# A minibinder against the SET domain of human histone-lysine N-methyltransferase 2A

A surface made of loops and short strands, with charged and aromatic side chains close together, poses a double problem. A binder must cover nonpolar atoms while offering partners to the polar groups that it takes out of water. The target here, the SET domain of human histone-lysine N-methyltransferase 2A, presents such a surface to a helical minibinder of 72 residues.

Target sequence: EAVGVYRSPIHGRGLFCKRNIDAGEMVIEYAGNVIRSIQTDKREKYYDSKGIGCYMFRIDDSEVVDATMHGNAARFINHSCEPNCYSRVINIDGQKHIVIFAMRKIYRGEELTYDYK

Starting binder: GVEEGVKIFEKMSLKEKREFAIKLYREIARLDPEFAKGVEFLVDVFKTATFEELDHQVRKNLKTLKKIKEAQ

In silico complex, binder last:
Amino acid sequence: EAVGVYRSPIHGRGLFCKRNIDAGEMVIEYAGNVIRSIQTDKREKYYDSKGIGCYMFRIDDSEVVDATMHGNAARFINHSCEPNCYSRVINIDGQKHIVIFAMRKIYRGEELTYDYK
Amino acid sequence: GVEEGVKIFEKMSLKEKREFAIKLYREIARLDPEFAKGVEFLVDVFKTATFEELDHQVRKNLKTLKKIKEAQ
């Protein structure tokens, strides 16, 4: 198990490195439901009305991954302006997937972060 | 300061480095309760960490401690 979810001094929960991760290594997919960008406002309002923390990752102008209900631990990765991870969109069998990669060697105990922009 | 802490740390044995890393993080957590969250995980990491892992984490945590003290 390379990563685990623990409380974070940055914000809420975070994703933490449990074994050293090499530069360029695939860490985790940002799992969720791909939705059209126009659905995000309505979904966010719904989640807010129910007190549900909202987790979304923008693919491009038209599509977003909604990880709120059907995501994995990747939804807990916090932002940093000096990140140790980056994301890429890949196509597998005609479906878009967001995959998180290590920018550099990440040591056990470090919190994983990427630049949300 | 941070450079002084690093010089002391570099001269330590692996066992001493592990103990230093734990003590340093606990002091941070004492001064800023947000860091107390998840301390058990990090303590477990430090207990078995290698020189390289400890060097990286201690340098970051010395800077964090300095920031916390300056904000007080």

All structures, and all gains, losses and ties in binding, are computed estimates rather than measurements. Each trial makes one substitution in the reference, the best design so far. The first reference is the starting binder, which has no reliable placement on the target.

## 1. F41Y

F41Y, in binder helix 3, leaves predicted binding as poor as before. The substitution adds a hydroxyl to an aromatic ring, but neither version adopts a dependable pose, so there are no contacts to compare. F41 is retained.

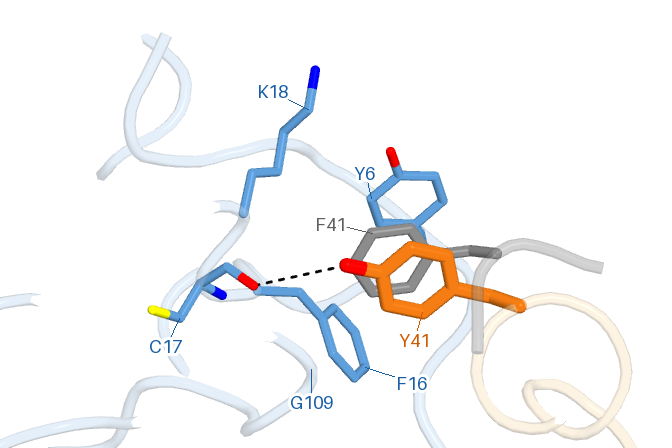
The F41Y substitution, with the old side chain in gray, the new one in orange and target residues Y6, F16, C17, K18 and G109 in blue. Throughout, dashed lines are the polar contacts of just the one model drawn; the text follows the consensus of the predictions, so the two can differ.

## 2. Q57H

Q57H, in helix 4, is predicted to strengthen binding greatly. The binder now takes a defined position, in which H57 hydrogen-bonds to the backbone of target R108 and lies against target G109 and E110. A flat imidazole ring plausibly suits this loop because it combines a hydrogen-bonding group with a rigid packing surface. This variant becomes the reference.

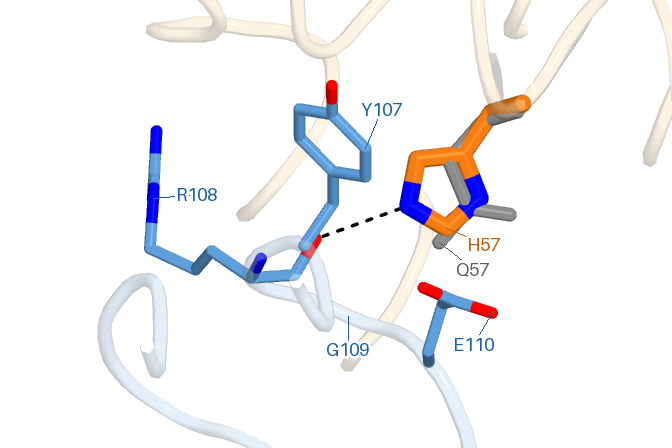
Q57H beside target Y107, R108, G109 and E110.

## 3. R26K

With R26K, in helix 2, predicted affinity is essentially unchanged. The positive charge is conserved, and neither side chain makes lasting contact with the target. Elsewhere, the backbone of binder V45 gains a hydrogen bond to target R108, and binder K60 a salt bridge to target E110, without evident benefit. The reference keeps R26.

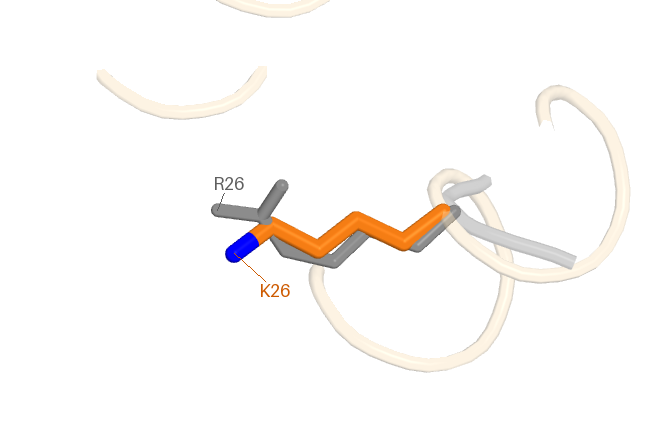
R26K, with no target residue near enough to be drawn.

## 4. H57N

The modelled interaction gets far weaker with H57N, in helix 4. Histidine's hold on target R108 through E110 is lost, and the binder can no longer be placed reliably. Both asparagine and glutamine can form hydrogen bonds, yet neither substitutes for histidine, which suggests that the ring's shape matters along with its polarity. H57 stays.

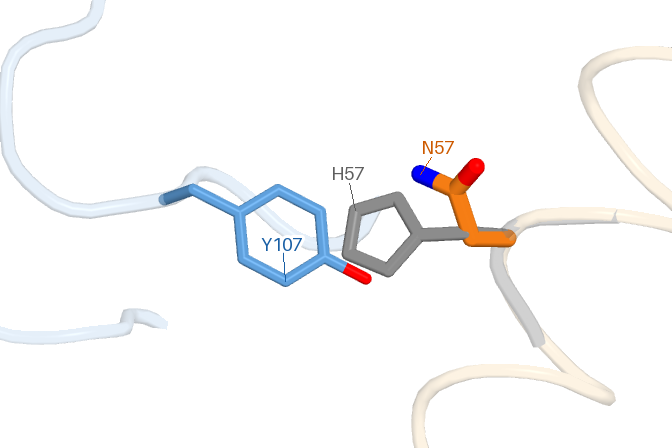
H57N near target Y107, with the old binder superimposed on the new pose.

## 5. V45T

V45T, in helix 3, is predicted to weaken binding. Valine touches target R108 and G109, whereas threonine reaches only R108. Binder L42 also loses contact with target G109, and binder E34 with target P9. Threonine has nearly valine's shape but carries a hydroxyl in place of a methyl group, so the position appears to prefer a nonpolar surface. V45 is kept.

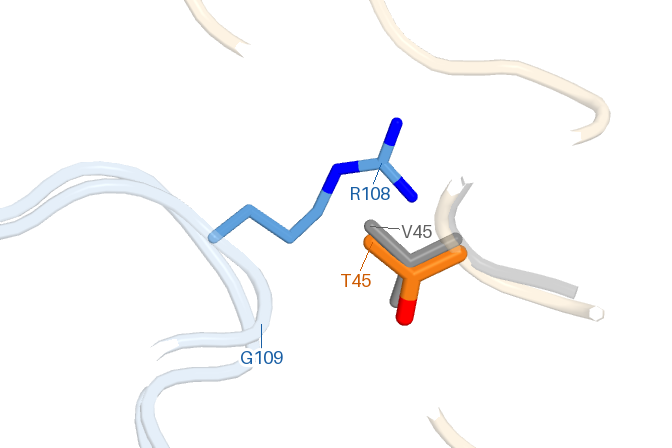
V45T beside target R108 and G109.

## 6. E53M

Predicted affinity is far lower after E53M, in helix 4. The glutamate hydrogen-bonds to target N20 and rests against target R108, with which it forms a salt bridge. Methionine has comparable reach but no charge and little capacity for hydrogen bonding, which probably explains why the binder loses its defined pose. The substitution is dropped.

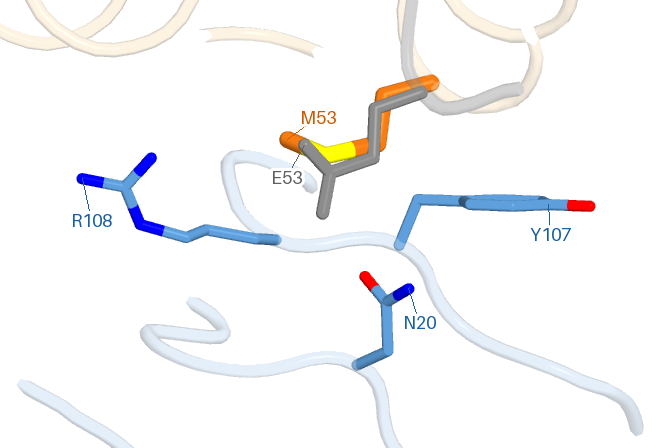
E53M with target N20, Y107 and R108.

## 7. E52W

E52W, in helix 4, makes the modelled interaction much weaker. Glutamate forms a salt bridge with target K105 and both hydrogen-bonds to and packs against target Y107, while tryptophan only grazes Y107. Binder E53 gains contact with that tyrosine, but binder E34 and F35 leave target P9, and binder L42 leaves target G109. Lost charge pairing and added bulk may both contribute. E52 remains.

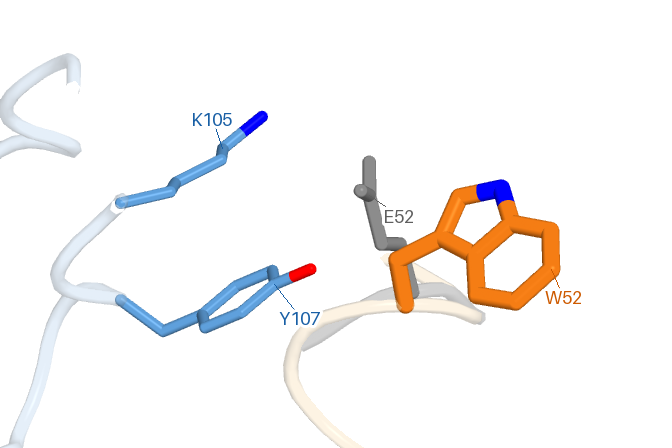
E52W beside target K105 and Y107.

## 8. H56E

H56E, also in helix 4, is predicted to weaken binding sharply. Histidine lies against target Y107 and E110 and hydrogen-bonds to the latter. With glutamate, no dependable pose remains. A likely reason is that the substitution removes a packing ring and would bring a negative charge close to that of target E110. The reference keeps H56.

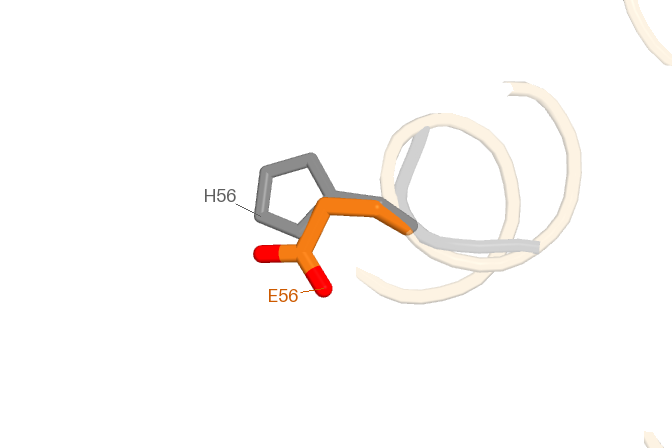
H56E, with the old binder superimposed on the new pose and no target residue close enough to be drawn.

## 9. E34K

Predicted affinity is higher with E34K, in helix 3. Both side chains rest against target P9, so the contacts do not explain the gain from reversing the charge. The substitution joins Q57H in the new reference.

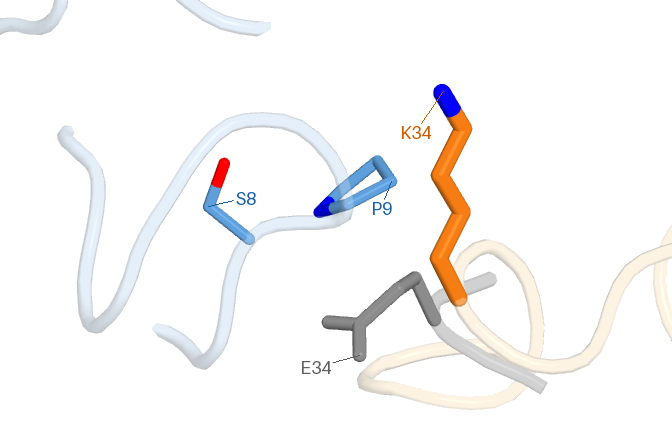
E34K beside target S8 and P9.

## 10. Y25L

Y25L, in helix 2, has little effect on predicted binding. Neither the aromatic ring nor the smaller aliphatic side chain steadily engages the target. An added contact between binder E53 and target Y107 brings no clear advantage, and Y25 is retained.

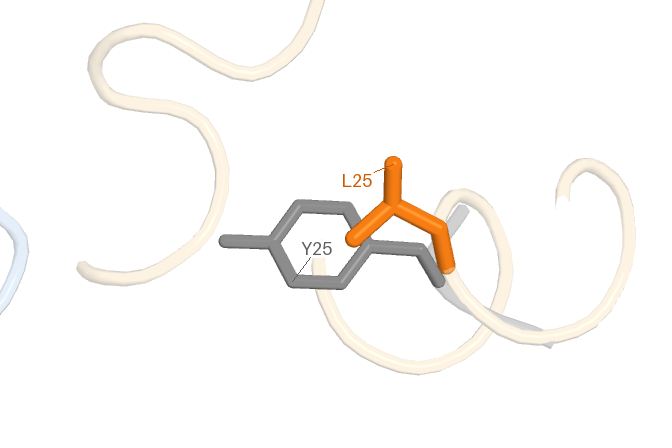
Y25L, with no target residue within drawing range.

## 11. V45T

V45T, now made in the reference carrying K34, lowers predicted affinity slightly. Threonine in helix 3 again keeps contact with target R108 and loses target G109. This time the salt bridge between binder E52 and target K105 also disappears. The penalty is smaller than in trial 5, but its recurrence supports a preference for a nonpolar side chain. V45 stays.

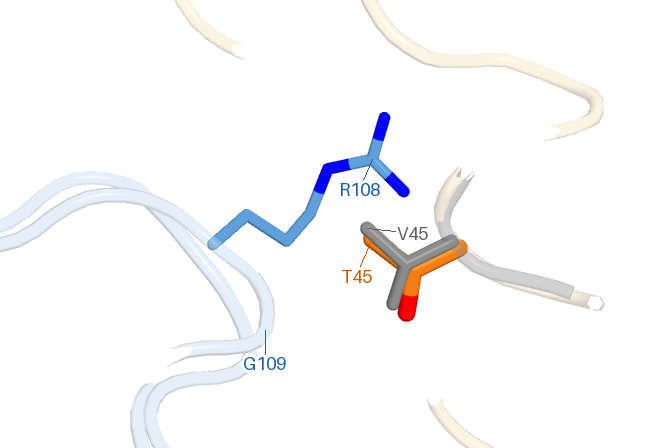
V45T in the K34 background, with target R108 and G109.

## 12. G38L

The modelled interaction gets stronger with G38L, in helix 3. Glycine scarcely reaches target R7, whereas leucine packs against target Y6, P9 and F16. Covering these rings with a hydrophobic side chain probably outweighs the lost contact between binder F41 and target K18. Leucine also favors helices more than glycine does, which may help. The substitution is carried forward with E34K/Q57H.

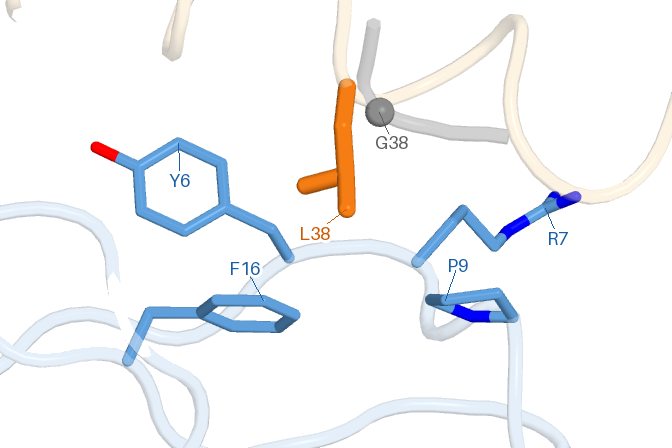
G38L among target Y6, R7, P9 and F16.

## 13. K47S

K47S, in helix 3, leaves predicted affinity about where it was. Neither lysine nor serine has a persistent partner on the target, consistent with tolerance of a shorter, uncharged side chain. A salt bridge between binder K60 and target E110 appears, again without a clear gain. The reference is unchanged.

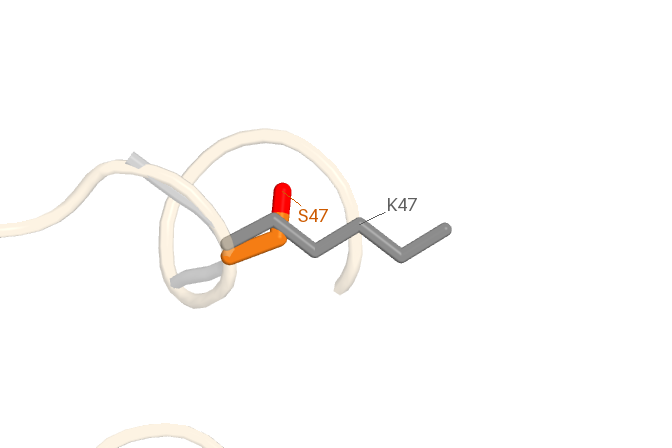
K47S, with no target residue close enough to appear.

## 14. F35Y

Predicted binding holds steady with F35Y, in helix 3. Either ring lies against target P9, and the added hydroxyl finds no target partner. Binder F41 regains contact with target K18 while binder V45 loses target G109, changes that may offset each other. F35 is kept.

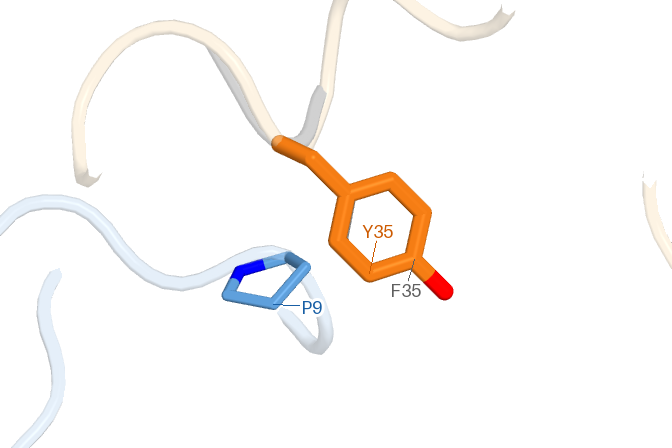
F35Y beside target P9.

## 15. E53Q

E53Q, in helix 4, is predicted to weaken binding greatly. Glutamine preserves the hydrogen bond to target N20 but loses the salt bridge to target R108, and its packing moves from these two residues to target Y107.

Distant contacts shift too. Binder D32 forms a salt bridge with target R7, and binder K34 leaves target P9 to lie against the like-charged R7. Binder K37 and F41 lose their packing against target R7 and F16, respectively. Since glutamine nearly matches glutamate in shape, this result and E53M together point to the negative charge as the key feature. E53 is retained.

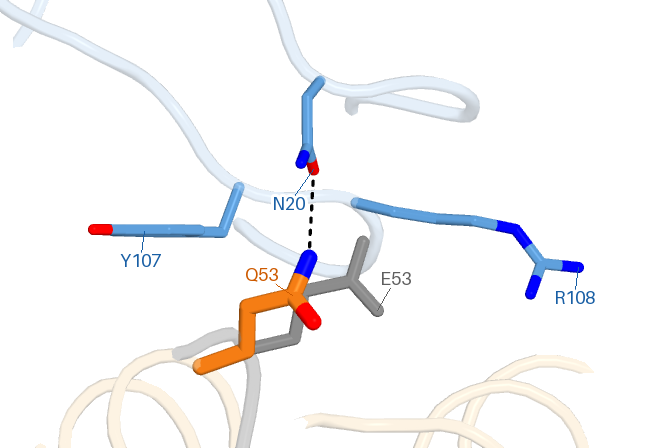
E53Q with target N20, Y107 and R108.

## 16. F41M

Predicted affinity is lower with F41M, in helix 3. Methionine touches the same target residues as phenylalanine: Y6, F16 and G109. However, binder V45 loses its packing against target G109, and binder E53 against target R108, although binder K60 gains a salt bridge to target E110. A rigid ring may fill this space and support neighboring contacts better than a flexible chain. F41 stays.

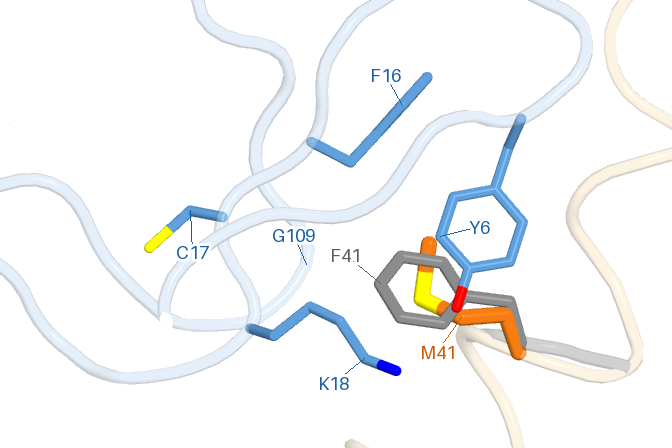
F41M among target Y6, F16, C17, K18 and G109.

## The resulting design and the preferences of the site

The best design of the series carries E34K/G38L/Q57H. Its interface is modelled with confidence, and its predicted binding is far stronger than that of the starting binder.

Final binder: GVEEGVKIFEKMSLKEKREFAIKLYREIARLDPKFAKLVEFLVDVFKTATFEELDHHVRKNLKTLKKIKEAQ

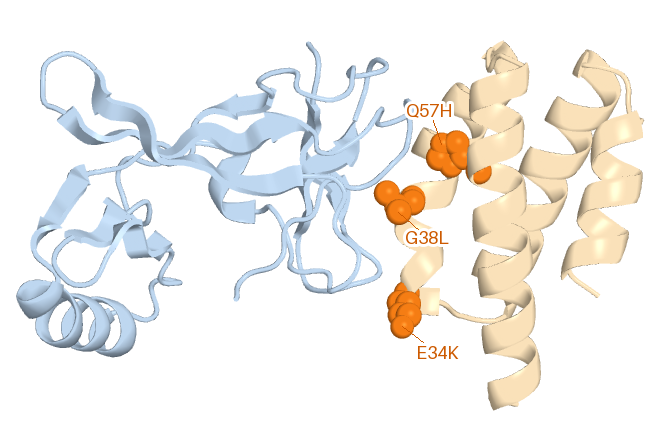
The whole final complex, with the target in pale blue, the binder in pale orange and the side chains that differ from the start as orange spheres.

The predictions favor a binder with two chemically different contact helices. Helix 4 supplies specific polar recognition, with glutamates at 52 and 53 pairing with target K105 and R108, and histidines at 56 and 57 lying along the target loop from Y107 to E110. Helix 3 supplies mostly nonpolar cover: leucine at 38 and phenylalanine at 41 over target Y6 and F16, leucine at 42 and valine at 45 against target G109, and either phenylalanine or tyrosine at 35 against target P9. Binder T48 adds hydrogen bonds to target R108, although it and L42 are untested. Lysine is preferred to glutamate at binder position 34, while the substitutions tried at 25, 26 and 47 matter little.

The predictions most strongly disfavor removing the binder's negative charge at 53, placing a bulky neutral ring at 52, or replacing histidine with an acid at 56 or an amide at 57. Smaller penalties attend glycine at 38, flexible methionine at 41 and polar threonine at 45.